Scientist: The target is a tail terminator protein. What is the site like?

Colleague: It is a face of beta strands with neighboring loops, mixing hydrophobic, polar and charged side chains. All structures and binding outcomes here are computed, not measured.

Scientist: The target sequence is: MKNSVINEAFDAVLSRFADDNNWQVLWPNVDEPDLTPPFLIPDLLVATPNQFGMQDDARMLRGIYQVRVITGSGSGVGDALAASEAIEQVFNDAFLPNDNSPGVVTADGVISLQFKAYSGTGFRGELGYTIPVSMQYTANGG

The starting minibinder is: QSEKEMLAQHKLETMMQNAQQEGSPSPEEDEFLLALFKEVLEQSDFSEEQKAEALQKFKEILKKQ

Structure prediction before any mutation:
């Protein structure tokens, strides 16, 4: 499983949420200096896997996809809370294993959450009121 | 506490909560989880003392499983 495939799978879910709910997304490596709240910022952090000397079947990738929900200083916290809860739901629906789904199935394997998405306490960030939502995942290469 | 630390702290809390709920089925899993936890610490502005303390706490959570 490549990290680019993992990132694309998470970004696709975020993009669909953003389009369906009229949120803007500030993607990594995209310069949008005039973007104003509200918007979402994704961040992918990957762990370096330990290899077991087997060529292609021992690798297990782990990481965290984190979304910052950013709202304007004039908004009540309710908009940020509602968005964070909705984001939890869409990521849980897509990636959390259950009786009907193992997670997101790709050509290279399955990407799934190790546990349901976790929203943090909101705070005043540099770009506005911020709620982080974290998705700790596992990805098994085929 | 800077924004960078707040975001890193939330990632660490996510990992600690998940470890308490799921545990680890193998030493191999612990190794991957420790590597990820260290990556979060390296993205932070935490002091080396804070990083060592946080890492020790996470190791203790893994041992309790």
């Amino acid at each position: 499983m490549k990290n680019s495939v993992i990132n694309e799978a998470f970004d696709a879910v975020l993009s669909r949420f953003a389009d369906d709910n009229n949120w803007q997304v500030l993607w990594p490596n995209v310069d949008e200096p005039d973007l104003t709240p509200p918007f979402l910022i994704p961040d992918l952090l990957v762990a370096t896997p330990n290899q077991f000397g087997m060529q292609d079947d021992a690798r297990m990738l782990r990481g965290i996809y984190q979304v910052r929900v950013i709202t304007g200083s004039g908004s009540g916290v309710g908009d940020a809370l509602a968005a964070s809860e909705a984001i939890e739901q869409v990521f849980n629906d897509a990636f959390l294993p259950n009786d009907n789904s193992p997670g997101v199935v790709t050509a290279d394997g399955v990407i799934s959450l190790q546990f349901k998405a976790y929203s943090g306490t909101g705070f005043r960030g540099e770009l506005g009121y911020t709620i982080p939502v974290s998705m700790q995942y596992t990805a098994n290469g085929g | 506490q800077s924004e960078k630390e707040m975001l890193a702290q939330h990632k660490l809390e996510t990992m600690m909560q998940n470890a308490q709920q799921e545990g680890s089925p193998s030493p191999e899993e612990d190794e991957f989880l420790l590597a990820l936890f260290k990556e979060v610490l390296e993205q932070s502005d935490f002091s080396e003392e804070q990083k060592a303390e946080a890492l020790q706490k996470f190791k203790e959570i893994l041992k309790k499983q």

Colleague: Its first two helices meet the site. Each mutant is built on, and compared with, the best design so far, the incumbent.

Scientist: In binder helix 1, Lys11 forms a salt bridge with target Asp43 and lies against Ile64 and Gln66. What does Lys11→Leu do?

Colleague: It is predicted to weaken binding greatly. Leucine keeps only the Ile64 contact, so losing the charge pair is the likely cost.

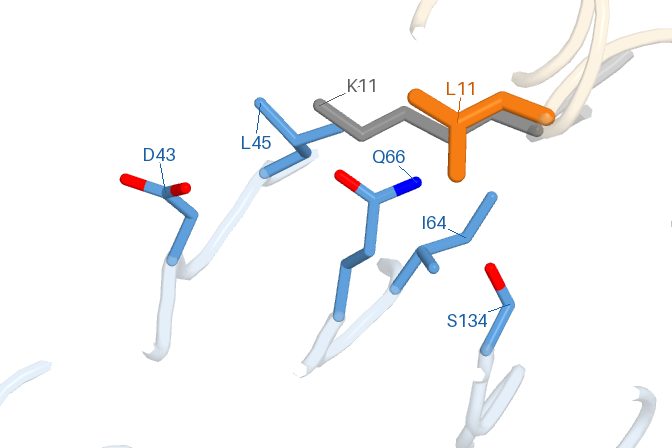
Lys11→Leu near target Asp43, Ile64 and Gln66, with the old side chain gray, the new one orange and target residues blue. In every panel, a dashed line is a polar contact in that particular model; some don't hold up in repeat predictions, and the text doesn't count them.

Scientist: In helix 2, binder Leu36 nestles among target Leu45, Ala47, Arg62, Gly63 and Ile64. What about Leu36→Pro?

Colleague: The calculation strongly disfavors it and cannot place the mutant reliably. Proline lacks a backbone amide hydrogen, so it probably disrupts the helix as well as the packing.

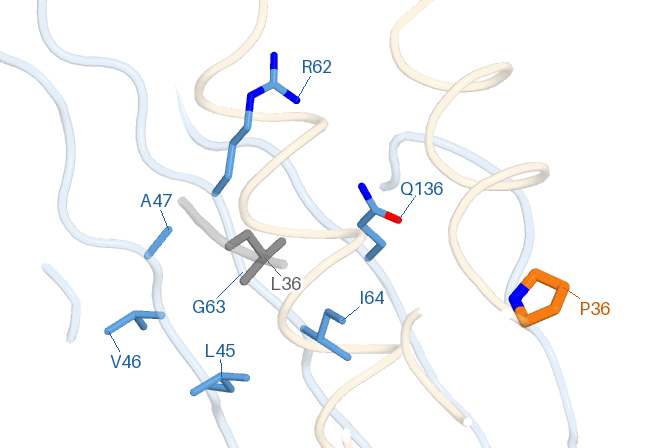
Leu36→Pro, overlaid on the earlier pose, near target Leu45, Arg62 and Ile64.

Scientist: Binder Glu3, in helix 1, pairs with target Arg68, touches Phe123 and Gly125, and hydrogen-bonds to the backbone of the similarly charged Glu126. And Glu3→His?

Colleague: Predicted binding weakens sharply. Histidine touches only Glu126, suggesting that the lost contacts outweigh any relief from repulsion.

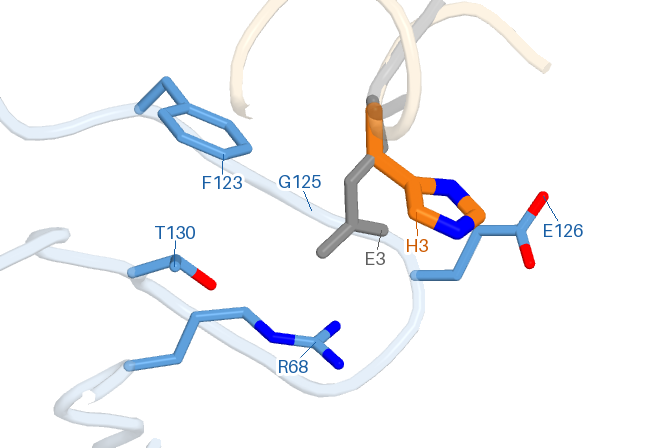
Glu3→His beside target Arg68, Phe123 and Glu126.

Scientist: Binder Glu31, in helix 2, just grazes target Asn50. Does Glu31→Arg matter?

Colleague: The prediction hardly moves, and the incumbent stays. Arginine merely brushes target Met54, so the position seems too peripheral for charge to count.

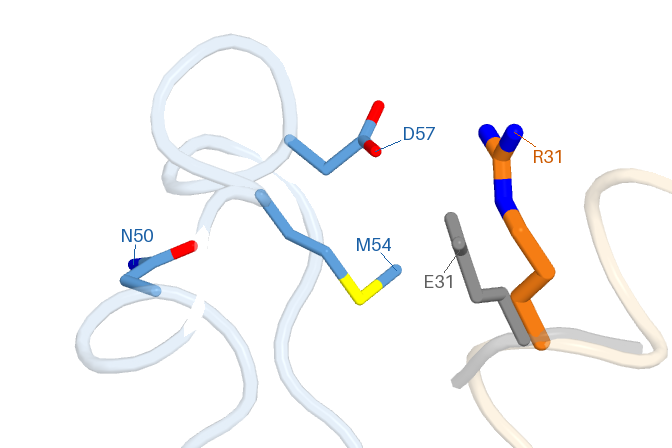
Glu31→Arg near target Asn50 and Met54.

Scientist: Next door, binder Phe32 rests on target Pro49 and Arg62. How does Phe32→Gln fare?

Colleague: It is predicted to strengthen binding, and this mutant becomes the incumbent. Glutamine hydrogen-bonds to Arg62, whose charged end may suit an amide oxygen better than an aromatic ring.

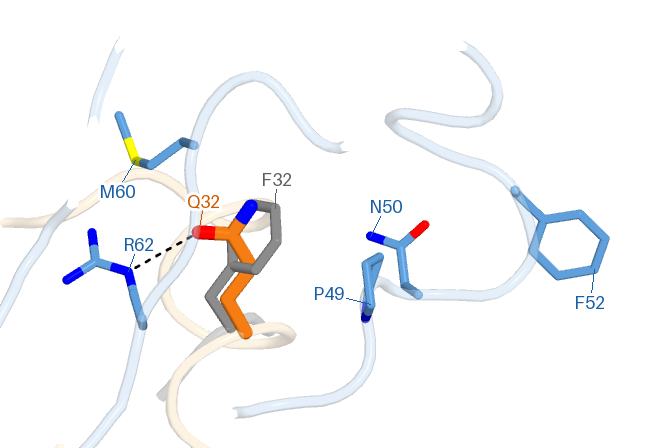
Phe32→Gln beside target Pro49 and Arg62.

Scientist: Binder Ala35, also in helix 2, scarcely reaches target Thr48. What of Ala35→Val?

Colleague: The calculation is indifferent, so alanine stays. Valine meets target Ala47, but that contact apparently adds little.

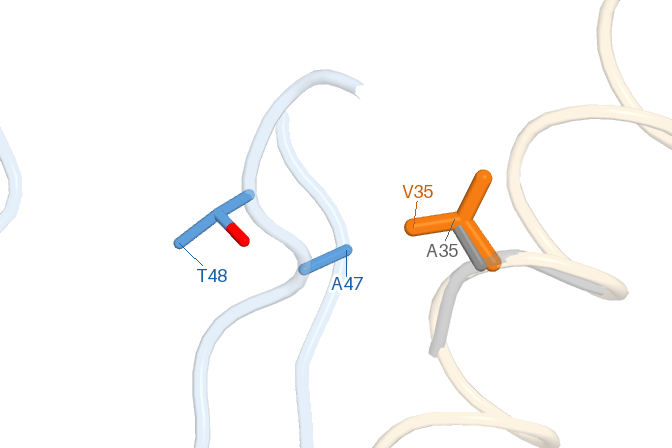
Ala35→Val near target Ala47 and Thr48.

Scientist: Back at binder Lys11, with its bridge to target Asp43, what about Lys11→Ile?

Colleague: The calculation disfavors it. Isoleucine retains the contacts with target Ile64 and Gln66, but the bridge goes, as does binder Gln32's hydrogen bond. As with leucine, hydrophobic packing seems a poor substitute for the charge.

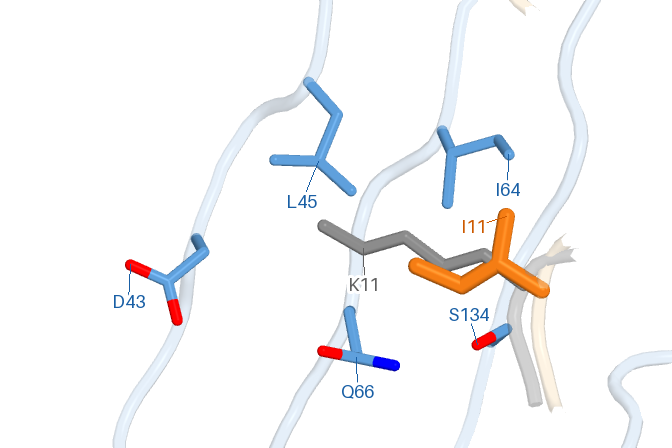
Lys11→Ile beside target Asp43, Ile64 and Gln66.

Scientist: Binder Met15, in helix 1, leans on target Ile64. What happens with Met15→Glu?

Colleague: It is predicted to weaken binding severely, and no dependable arrangement emerges. Pressing a carboxylate against a hydrophobic side chain probably strips away its water without compensation.

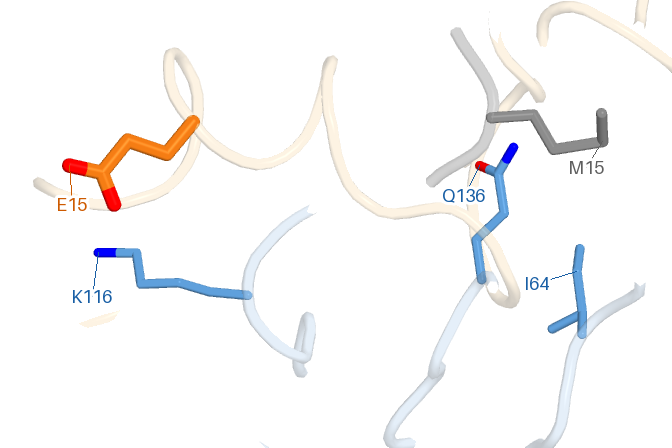
Met15→Glu, overlaid on the earlier pose, near target Ile64, Lys116 and Gln136.

Scientist: Binder His10, in helix 1, sits against the target loop from Tyr118 to Gly120, hydrogen-bonding to Ser134 and the backbones of Tyr118 and Pro132. And His10→Leu?

Colleague: That is heavily disfavored by the calculation, which leaves the binder's placement uncertain. Leucine's side chain cannot form hydrogen bonds, a plausible cause.

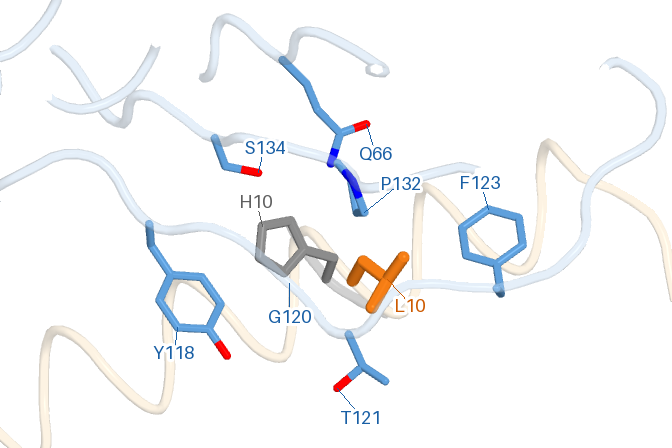
His10→Leu among target Tyr118, Pro132 and Ser134.

Scientist: How about His10→Tyr, replacing that same hydrogen-bonded histidine?

Colleague: Predicted binding is far weaker. Tyrosine contacts target Gly120, Thr121, Phe123 and Pro132 and bonds to Thr121's backbone. Its hydroxyl probably extends too far for histidine's partners.

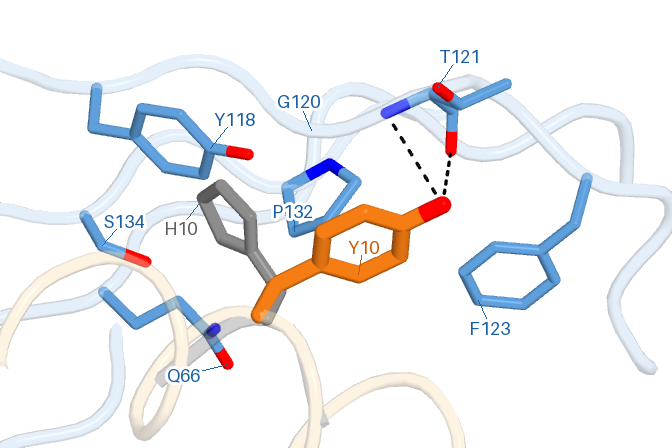
His10→Tyr near target Thr121, Phe123 and Pro132.

Scientist: Binder Leu36 fills the patch around target Leu45 and Ile64. What does Leu36→Ile do?

Colleague: The calculation strongly disfavors it. The binder shifts, isoleucine only skims Ile64, and binder Gln32 loses its bond to target Arg62. Branching next to the backbone seems to spoil the fit despite similar size and hydrophobicity.

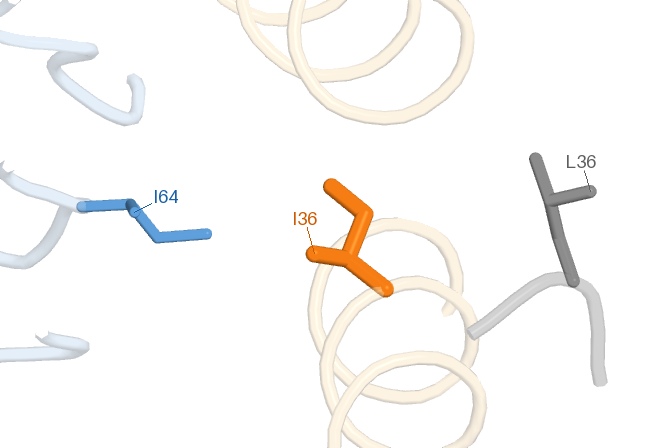
Leu36→Ile near target Ile64, with the old binder overlaid on the new pose.

Scientist: And His10→Phe, where the binder's histidine bonds to target Tyr118, Pro132 and Ser134?

Colleague: It is predicted to weaken binding greatly. The ring keeps histidine's neighbors and adds target Val133, but makes no hydrogen bonds. Filling the space is apparently not enough.

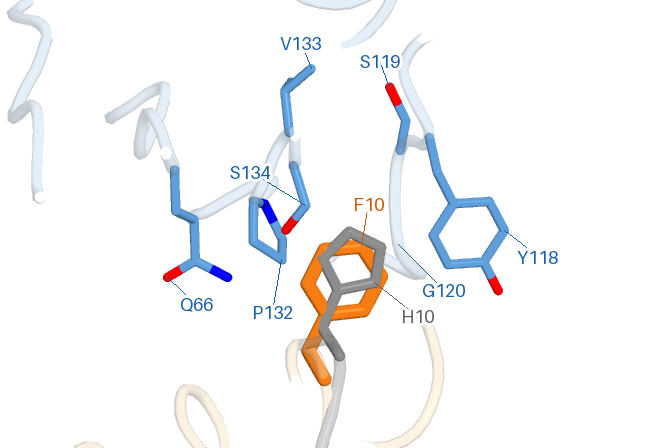
His10→Phe among target Tyr118, Pro132, Val133 and Ser134.

Scientist: Binder Glu3 has that salt bridge to target Arg68. What about Glu3→Gln?

Colleague: The calculation disfavors it by a wide margin. Glutamine still touches target Phe123 and bonds to Glu126's backbone, but loses Arg68. Together with the histidine mutant, this points to the negative charge as the important feature.

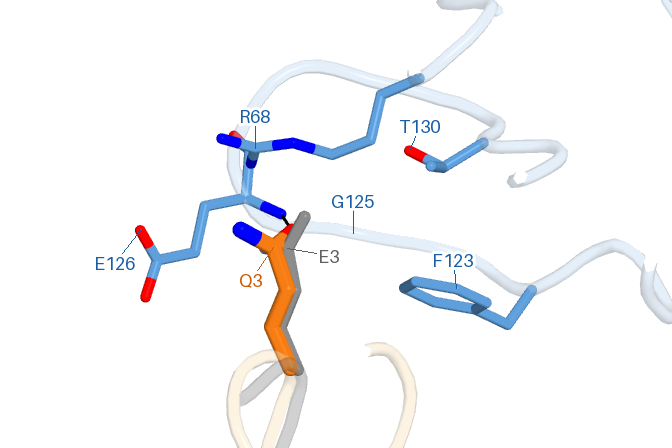
Glu3→Gln beside target Arg68, Phe123 and Glu126.

Scientist: Binder Gln17, in helix 1, lies against target Tyr118. How does Gln17→Arg fare?

Colleague: The calculation favors it, so Arg17 joins Gln32 in the incumbent. Arginine keeps Tyr118, reaches target Phe115 and hydrogen-bonds to Lys116's backbone. Its length and hydrogen-bond donors likely suit this loop.

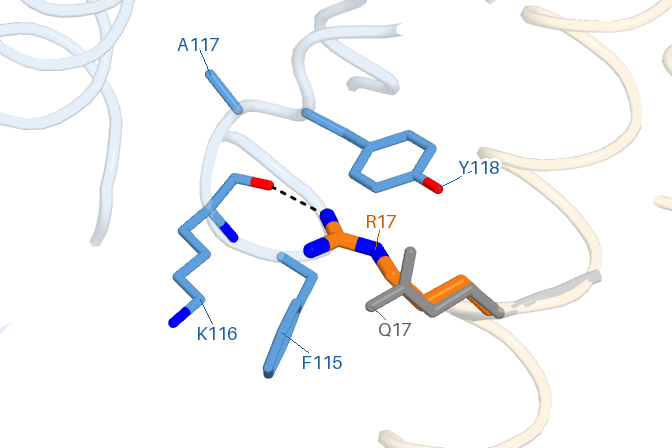
Gln17→Arg near target Phe115, Lys116 and Tyr118.

Scientist: What of His10→Asn, given the binder histidine's bonds to target Ser134 and the nearby backbone?

Colleague: Predicted binding is about the same, and histidine stays. Asparagine bonds to target Gln66, Ser134 and Tyr118's backbone. Leucine cannot make such bonds, and tyrosine and phenylalanine lack them, so well-placed polar atoms seem to matter more than a ring.

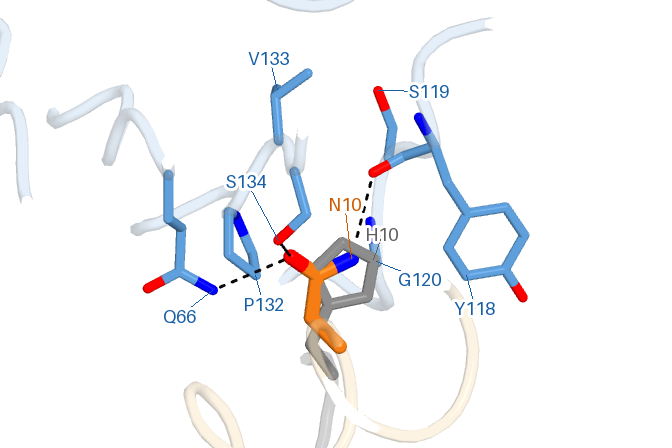
His10→Asn among target Gln66, Tyr118 and Ser134.

Scientist: Binder Asn18, in helix 1, touches target Phe115 and hydrogen-bonds to Gln136. And Asn18→Ile?

Colleague: This change is predicted to weaken binding. Isoleucine contacts target Gln114, Phe115 and Gln136, but the added packing presumably fails to repay the lost hydrogen bond.

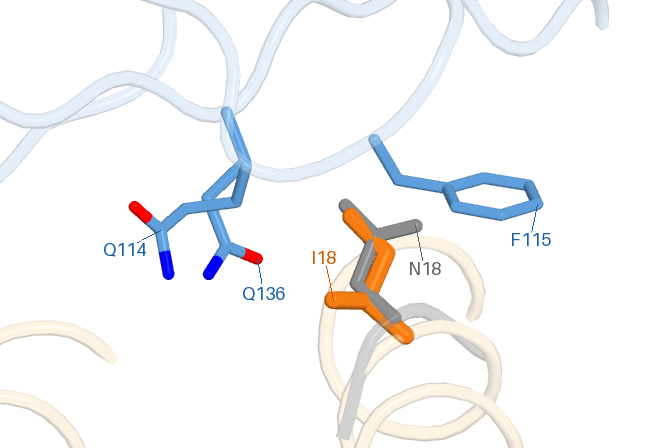
Asn18→Ile beside target Gln114, Phe115 and Gln136.

Scientist: Binder Glu29, in helix 2, touches target Met60 and forms a salt bridge with Arg62. What does Glu29→Thr do?

Colleague: It leaves the prediction essentially unchanged, so the incumbent stands. Threonine loses the bridge and hardly reaches Arg62. The contacts don't explain why this costs so little.

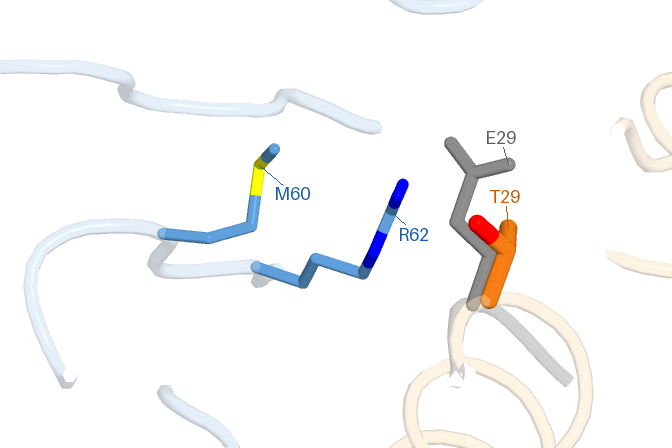
Glu29→Thr near target Met60 and Arg62.

Scientist: Which design comes out best overall?

Colleague: The one carrying Phe32→Gln and Gln17→Arg, which is predicted to bind far better than the start: QSEKEMLAQHKLETMMRNAQQEGSPSPEEDEQLLALFKEVLEQSDFSEEQKAEALQKFKEILKKQ

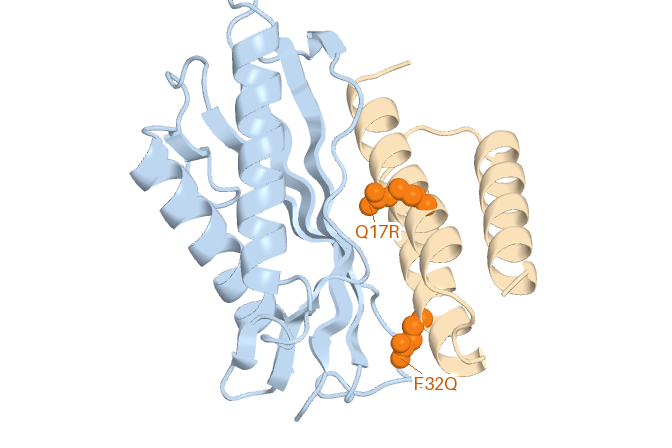
The final complex, with the target pale blue, the binder pale orange, and the Phe32→Gln and Gln17→Arg side chains as orange spheres.

Scientist: So what does this target want from a binder?

Colleague: Along binder helix 1, the predictions favor a negative charge at position 3 for target Arg68 and a positive one at 11 for target Asp43. They prefer histidine or asparagine at 10, bonding to target Ser134 and Tyr118's backbone, and methionine over glutamate at 15, against target Ile64. Arginine suits 17, by the target's Phe115 loop, and asparagine suits 18, by target Gln136.

On helix 2, they favor leucine at 36 in the patch around target Leu45 and Ile64, and glutamine at 32 for target Arg62. Binder positions 29, 31 and 35 tolerate the changes tried, so not every salt bridge appears necessary. The predictions argue against proline or isoleucine at 36, neutralizing 3 or 11, and trading the hydrogen bonds at 10 or 18 for hydrophobic bulk.